Side-chain swaps in a nanobody against a Catellatospora DUF1876 protein

A helical glutamate, its negative charge close to a small hydrophobic patch and an open strand edge, is the landmark of this site. It belongs to a DUF1876 domain-containing protein from Catellatospora, and the binder is a nanobody of 121 residues. All structures and outcomes here come from computation, and none has been checked by experiment.

Target sequence: MANRTRWIIELDIEEDSEERSTYAVARLRRDGAVLEATGTAHRHPRDLDLARVGDDLAAARALVELASALQTDAGQVLEKFGANPPPQP

Starting nanobody: QVQLQESGGGLVQPGGSLRLSCAASGRIPSSSFMSWFRQAPGKEREFVATASVSRNIKFYADSVQGRFTVSRDNAKNTVYLQMNSLKPEDTAVYYCAITRGLGGDDTVDYWGQGTQVTVSS

Here is the predicted structure of the unmutated complex.
Amino acid sequence: MANRTRWIIELDIEEDSEERSTYAVARLRRDGAVLEATGTAHRHPRDLDLARVGDDLAAARALVELASALQTDAGQVLEKFGANPPPQP
Amino acid sequence: QVQLQESGGGLVQPGGSLRLSCAASGRIPSSSFMSWFRQAPGKEREFVATASVSRNIKFYADSVQGRFTVSRDNAKNTVYLQMNSLKPEDTAVYYCAITRGLGGDDTVDYWGQGTQVTVSS
């Protein structure tokens, strides 16, 4: 039977129409801790006023930051094991 | 070389709040994290929270998520830990650290001296 791990990423999106800004927080609960990354989208006054565009951009930016954090963590673990393992006979 | 100076510890009642500060002197690599650890008497030091120096990334232990907030002031090279809804089990010496990753003692490049937080009636 294959070994499986399931992660759930929660996105919380908040729109501030007065500041023309959308904020997204991505949260990943892993190993007794919570990894949190944020992204923002700022609408220029001349831009389309569609909530979905701000939501998509803010969420995407939060997810990019979360991916970066996972890459950083993976790189740090690999650095701990910097010596190559011996070849198998 | 980096030196870290914590402040803001003290005695507070359960349900109260404190804000810890940690100012770093010296140059911190942009790939680093400014982190908080704590150690209660008779226990091992444990991770609390961290913030990336350069990116919008934070990491919280489950025991403090929702109650504690880590933040940074880039102009002052300072990390803060806002501690709300404090409980007696939050009593510990809190240490600031410069770390290479998202937690764990083995990622620490520099430790601060620690500041005491006591939550008691």
């Amino acid at each position: 039977m294959a070994n499986r791990t399931r992660w759930i990423i929660e996105l919380d999106i908040e729109e501030d129409s007065e500041e023309r800004s959308t904020y997204a927080v991505a949260r990943l609960r892993r190993d007794g801790a919570v990894l949190e990354a944020t992204g923002t989208a700022h609408r220029h006054p001349r831009d389309l006023d569609l909530a979905r565009v701000g939501d998509d951009l803010a969420a995407a930016r939060a997810l990019v930051e979360l991916a970066s954090a996972l890459q950083t963590d993976a790189g740090q673990v690999l650095e701990k094991f910097g010596a190559n393992p011996p070849p198998q006979p | 070389q980096v030196q870290l100076q914590e402040s803001g510890g003290g005695l507070v009642q359960p349900g109260g709040s404190l804000r810890l500060s940690c100012a770093a002197s010296g140059r911190i690599p942009s790939s680093s994290f400014m982190s908080w650890f704590r150690q209660a008497p008779g226990k091992e030091r444990e991770f609390v929270a961290t913030a990336s120096v350069s990116r919008n990334i934070k990491f919280y232990a489950d025991s403090v998520q929702g109650r504690f907030t880590v933040s940074r002031d880039n102009a002052k090279n300072t990390v803060y830990l806002q501690m709300n809804s404090l409980k007696p089990e939050d009593t510990a010496v809190y240490y600031c650290a410069i770390t290479r990753g998202l937690g764990g003692d083995d990622t620490v490049d520099y430790w601060g001296q620690g500041t005491q937080v006591t939550v008691s009636s």

Residues are numbered sequentially along each chain, without an antibody numbering scheme. At the start, the binder's CDR2 and adjoining framework pair backbone to backbone with the target strand from Val34 to Thr38. Binder Arg55 meets the landmark, Glu65, while CDR1 and CDR3 reach farther along its helix. Every swap is in the binder, and each variant is compared with the incumbent, the best design so far.

How does Phe33Ile, in CDR1, alter the interaction with the target? It leaves predicted binding about the same. Phenylalanine rests on target Thr72, whereas isoleucine finds no steady partner. Binder Arg55 also loses its salt bridge to Glu65, while binder Asn56 and Ile57 gain contacts that may compensate. The starting design stays.

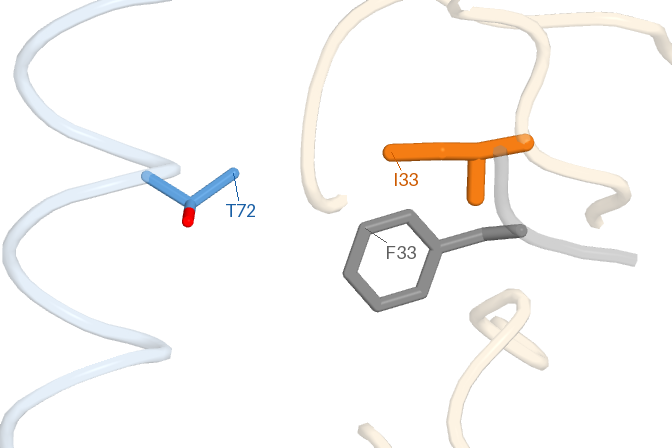
Phe33Ile beside Thr72, with the old side chain in gray, the new one in orange and target residues in blue. These views use one predicted model apiece and draw its polar contacts as dashes; the discussion ignores those that don't recur across predictions.

Which binds more strongly, Phe33Gln or the incumbent? The incumbent is predicted to. Glutamine also gives up target Thr72, and the salt bridge from binder Asp106 to target Lys80 disappears. Since isoleucine loses Thr72 without penalty, the trouble may be a polar group in a place suited to a hydrophobic one.

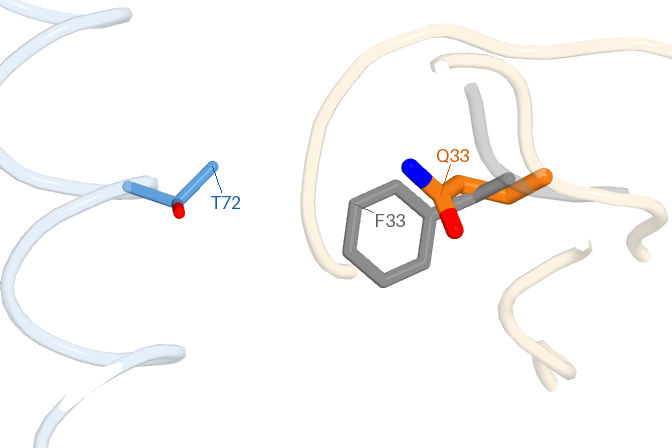
Phe33Gln with target Thr72.

Imagine the incumbent with only Phe33Trp changed: how would its affinity compare? Predicted affinity is lower. The model cannot place this variant reliably, so its contacts are unknown. The larger indole may not fit where phenylalanine meets target Thr72, and Phe33 is kept.

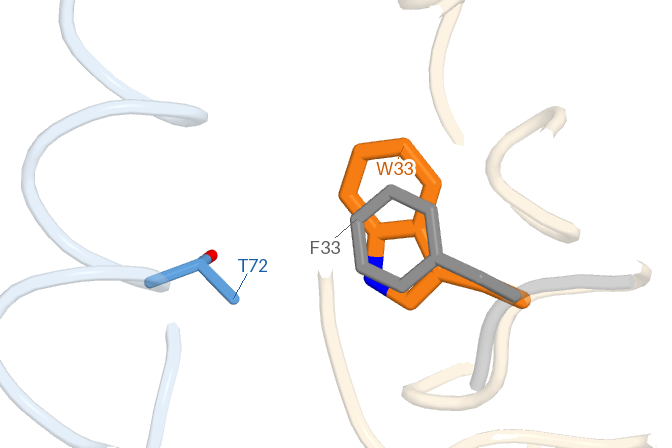
Phe33Trp with target Thr72.

Can you tell what Phe59His in CDR2, together with Leu102Asn in CDR3, does to the interface? Binding likely suffers, by this prediction, and no dependable pose emerges. Phenylalanine covers target Ala33, Val34 and Leu35, and leucine lies against Leu35 and Asp73. Making both more polar may leave Leu35 poorly covered, but neither swap can be singled out.

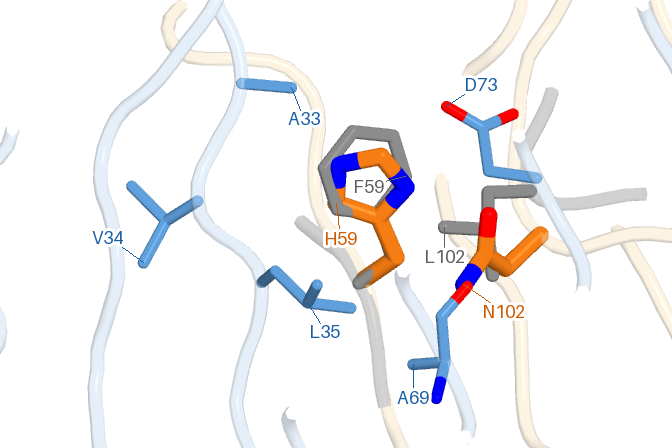
Phe59His and Leu102Asn with target Ala33, Val34, Leu35, Ala69 and Asp73.

What is the verdict on Asp106Gln in CDR3: tighter, looser or the same? The same, as modelled. Aspartate forms a salt bridge with target Lys80, while neutral glutamine holds no lasting contact, and binder Phe33 slips off Thr72. The charge pair seems to contribute little, as is common for bridges exposed to water.

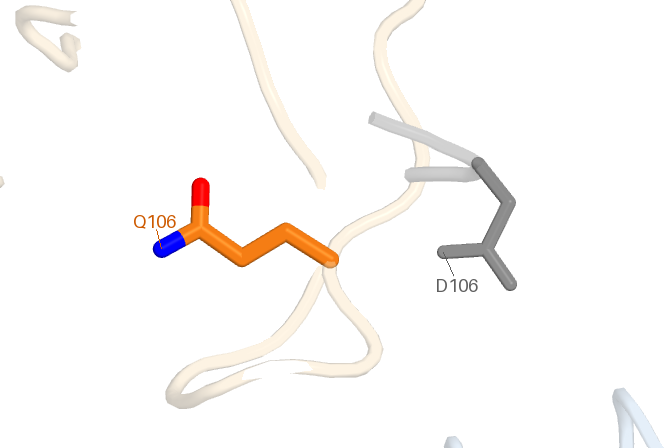
Asp106Gln, with the old binder laid onto the new pose and no target residue near enough to draw.

In what direction, if any, does Asn56Gln in CDR2 move binding? Predicted binding stays put. Both residues pack against target Thr38 and bond with it backbone to backbone. Glutamine adds another hydrogen bond there and contacts Glu65, but these gains may only repay the cost of ordering a longer side chain.

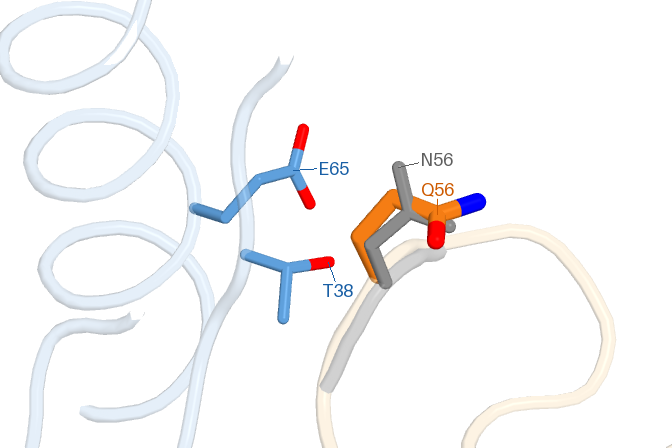
Asn56Gln with target Thr38 and Glu65.

How does Leu102Met alter the interaction? The modelled interaction is essentially as strong as before. Methionine keeps leucine's contacts with target Leu35 and Asp73 and also reaches Ala69. One flexible hydrophobic side chain apparently serves about as well as the other, and leucine stays.

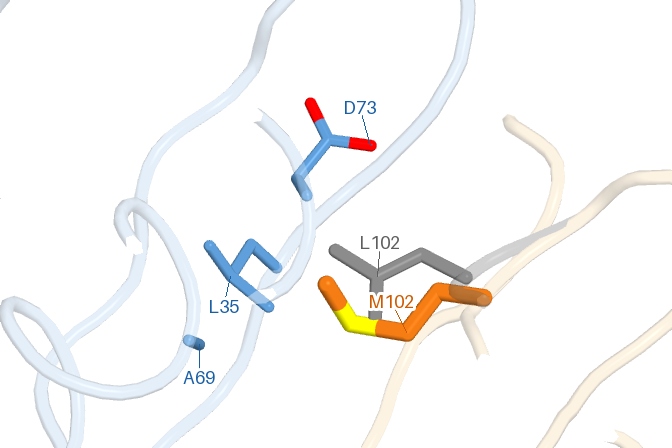
Leu102Met with target Leu35, Ala69 and Asp73.

How does Asn56Gly rank against the incumbent? The incumbent is predicted to bind more strongly, and the variant's position on the target is uncertain. Glycine could still supply the backbone bond to target Thr38, but it has no side chain to pack there. Its flexibility may also loosen the strand pairing.

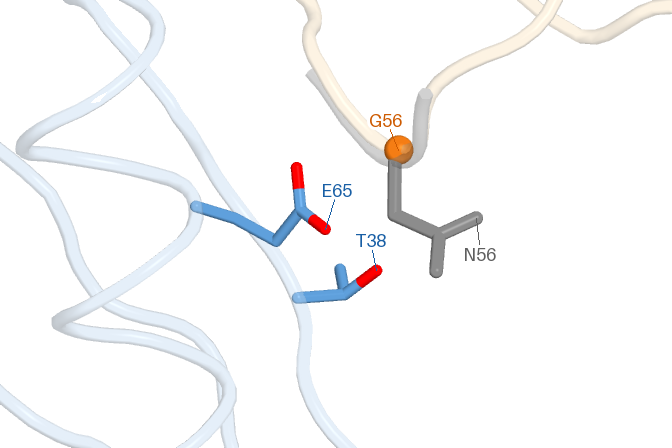
Asn56Gly with target Thr38 and Glu65.

If Phe59Ala were the only change, how would affinity compare? Predicted affinity is higher, and this variant becomes the incumbent. Alanine retains target Leu35 while giving up Ala33 and Val34, and binder Asp62 also leaves Ala33. In CDR3, Arg100 now reaches target Gln76. Removing the ring may let the nanobody settle better against the helix, so broader contact at one position need not be an advantage.

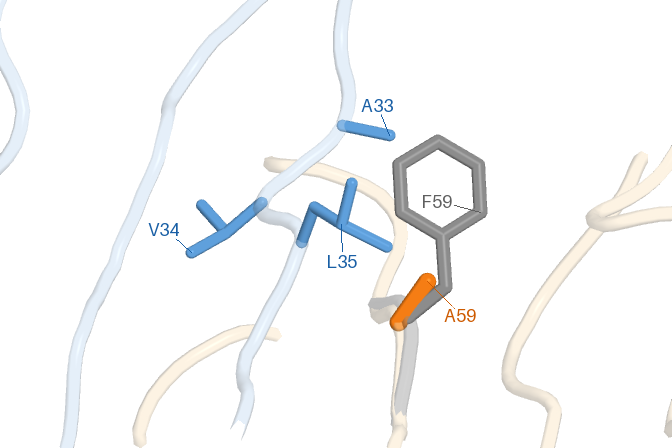
Phe59Ala with target Ala33, Val34 and Leu35.

Can you tell what Leu102Val does to the interface? Binding is expected to hold at about the same level. In the new incumbent, leucine touches target Leu35, Ala69 and Asp73. The shorter valine packs only against Leu35, but a backbone hydrogen bond to Asp73 appears and binder Asp106 meets Gln76, perhaps evening the exchange.

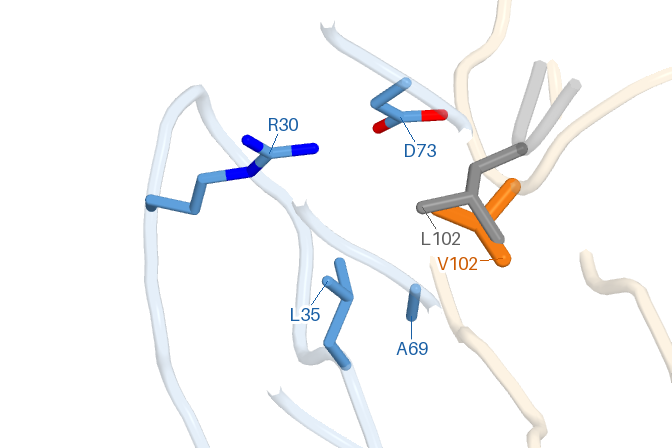
Leu102Val with target Arg30, Leu35, Ala69 and Asp73.

Is binding tighter, looser or the same with Gly101Val in CDR3? Looser, according to the prediction. Glycine only grazes target Gln76, whereas valine packs against it, and binder Arg55 loses its packing on Glu65. A branched residue may restrict the loop's shape or crowd the helix enough to outweigh the new contact.

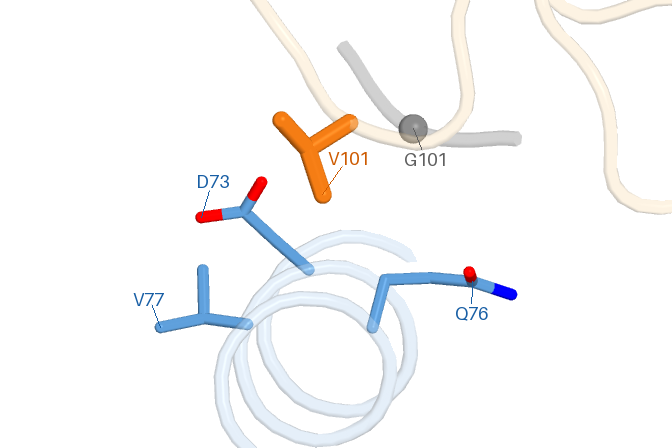
Gly101Val with target Asp73, Gln76 and Val77.

Which way, if any, does Leu102Asn move binding when made alone? Neither way, in the model. Like valine, asparagine keeps target Leu35 and trades the other packing for a backbone hydrogen bond to Asp73, while binder Thr107 bonds to Gln76. This tolerance casts suspicion on His59 in the earlier double swap, though the background has since changed.

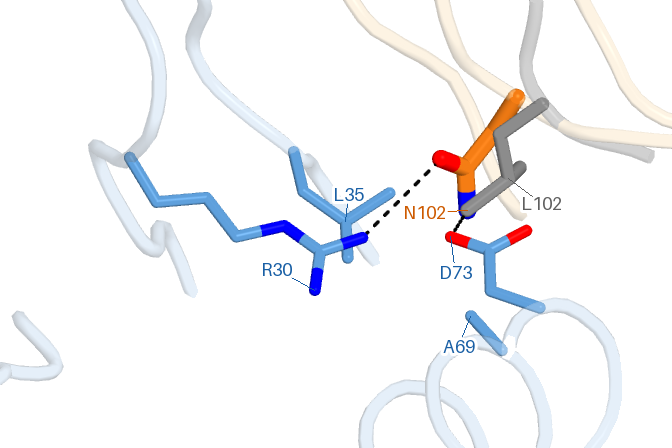
Leu102Asn with target Arg30, Leu35, Ala69 and Asp73.

How do Arg55Gln in CDR2 and Thr107His in CDR3 together alter the interaction? The predicted interaction is diminished. Arginine packs against target Glu65 and Ser68, with a salt bridge to the first and a hydrogen bond to the second. Glutamine keeps only the Ser68 bond, and binder Asn56 stops packing on Thr38. Either residue at 107 merely brushes Gln76, so the lost arginine is the likelier cause, though it is not isolated.

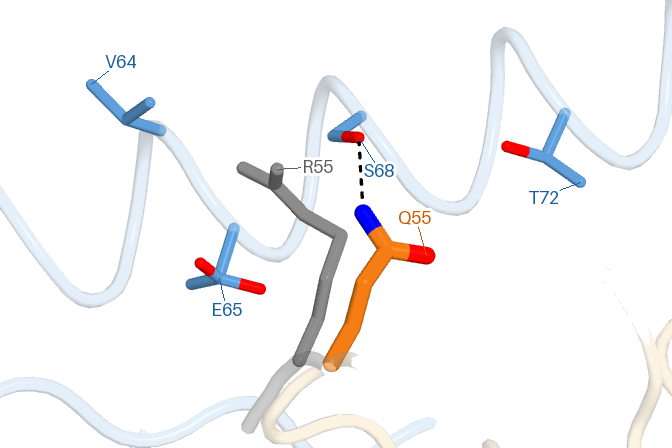
Arg55Gln with target Val64, Glu65, Ser68 and Thr72.

Which binds more strongly, the incumbent or a variant with Arg55Leu and Leu102Ile? The prediction favors the incumbent. Leucine at 55 offers neither charge nor a side-chain hydrogen bond and hardly reaches target Glu65 or Ser68. Isoleucine at 102 keeps Leu35 but drops Ala69 and Asp73. Other swaps at 102 are tolerated, which points toward position 55 without proving it.

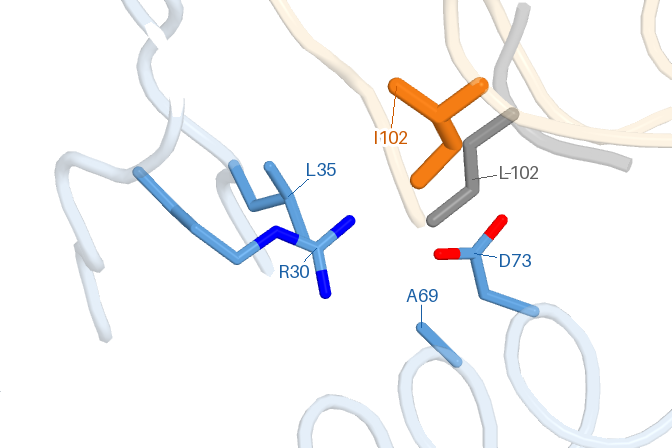
Leu102Ile with target Arg30, Leu35, Ala69 and Asp73.

Imagine changing only Arg100Lys in CDR3: how would affinity compare? Computed affinity is roughly unchanged. Lysine still lies against target Gln76 but lacks arginine's hydrogen bond to it. A long, positive side chain seems sufficient in this setting, and arginine is retained.

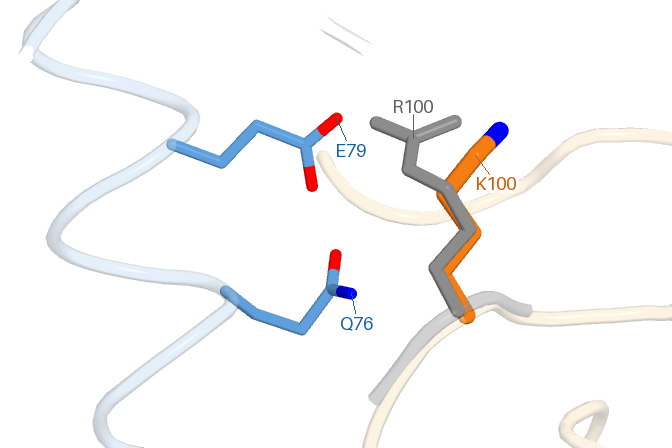
Arg100Lys with target Gln76 and Glu79.

Can you tell what Arg55Tyr does to the interface? Predicted binding suffers. Tyrosine makes only glancing contact with target Glu65, losing the salt bridge and the hydrogen bond to Ser68. This single swap supports the inference from both pairs: arginine's reach and positive charge suit this part of the helix.

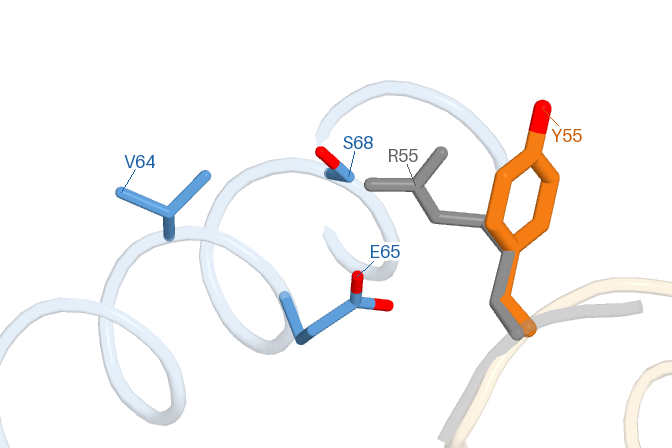
Arg55Tyr with target Val64, Glu65 and Ser68.

What is the verdict on Asp106Ser: tighter, looser or the same? Tighter, as predicted, and it becomes the incumbent. Serine abandons the bridge to target Lys80 and just skims Gln76. Meanwhile binder Arg100 forms a salt bridge with Glu79, and Leu102 and Thr107 gain backbone hydrogen bonds to Asp73 and Gln76, respectively. Glutamine also removes the charge but brings no benefit, so serine's small size may be what lets CDR3 reseat.

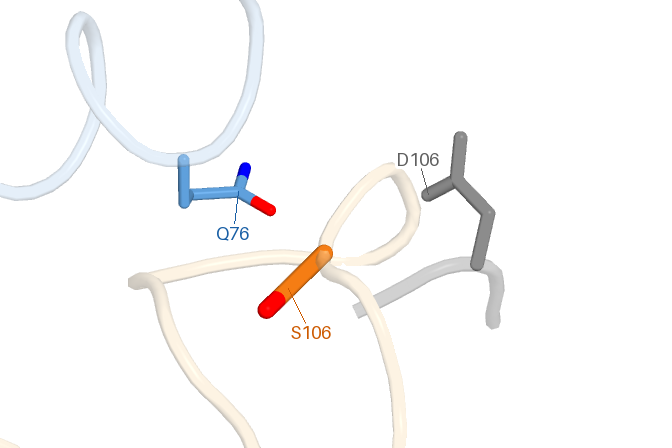
Asp106Ser with target Gln76, the old binder laid onto the new pose.

In what direction, if any, does Thr107Ser move binding? Modelled binding stays about level. Serine preserves the backbone hydrogen bond to target Gln76 while losing threonine's additional bond to it. The backbone contact may be the more useful one, and threonine remains.

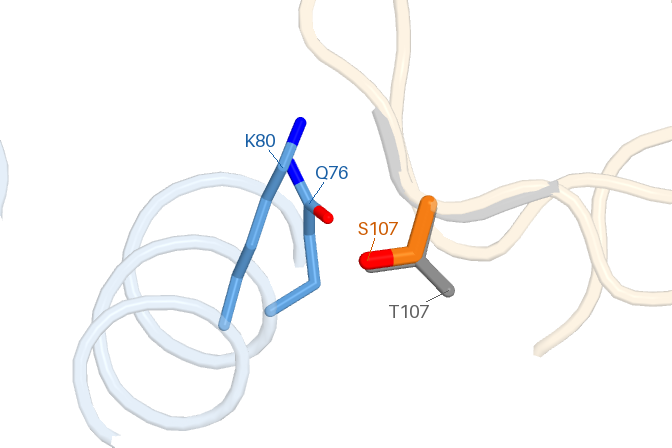
Thr107Ser with target Gln76 and Lys80.

How do Asn56His and Ile57Phe, both in CDR2, alter the interaction? The predicted interaction is enhanced, and both swaps are kept. Histidine preserves the backbone pairing with target Thr38 but shifts its packing to Glu65, where a backbone hydrogen bond also forms. At 57, isoleucine touches Glu65 and Ala69, whereas phenylalanine spans Leu35 and Ala69, and binder Leu102 leaves Ala69. The ring plausibly fills the hydrophobic space between strand and helix, but the credit belongs to the pair.

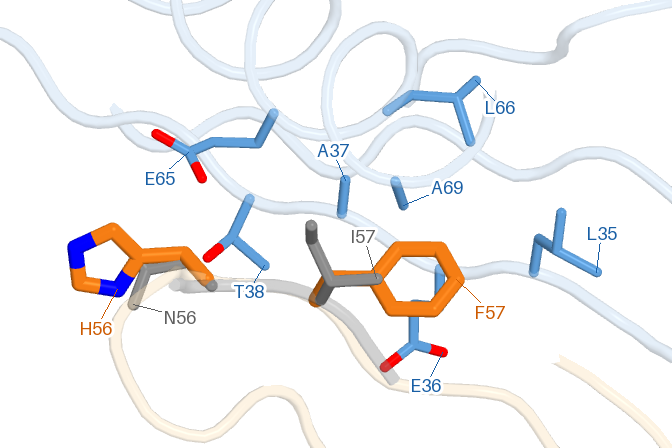
Ile57Phe and Asn56His with target Leu35, Thr38, Glu65 and Ala69.

The best design overall carries Asn56His, Ile57Phe, Phe59Ala and Asp106Ser. It is predicted to bind far better than the start, with a confidently modelled interface.

Final nanobody: QVQLQESGGGLVQPGGSLRLSCAASGRIPSSSFMSWFRQAPGKEREFVATASVSRHFKAYADSVQGRFTVSRDNAKNTVYLQMNSLKPEDTAVYYCAITRGLGGDSTVDYWGQGTQVTVSS

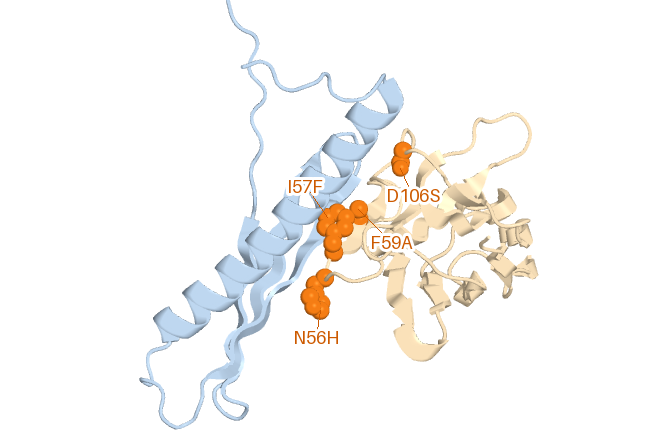
The final complex, with the target in pale blue, the binder in pale orange and the side chains that differ from the start as orange spheres.

For this target, the predictions favor a binder that pairs with the strand edge while gripping the neighboring helix. Binder positions 56, 58 and 60 bond through the backbone to target Thr38, Glu36 and Val34, and binder Asp62 forms a salt bridge with target Arg29. Arginine is preferred at 55, facing Glu65 and Ser68. Around target Leu35, the favored arrangement is a small residue at 59 and phenylalanine at 57, the latter tested only alongside His56. Position 102 accepts several side chains, and 33 suits a hydrophobic one no larger than phenylalanine.

In CDR3, the predictions favor glycine at 101, a small neutral residue at 106 and a long positive one at 100, with the loop hydrogen-bonding to target Asp73 and Gln76. They argue against neutral replacements for Arg55, glycine at 56, valine at 101, and glutamine or tryptophan at 33, and they give no reason to preserve the salt bridge to target Lys80.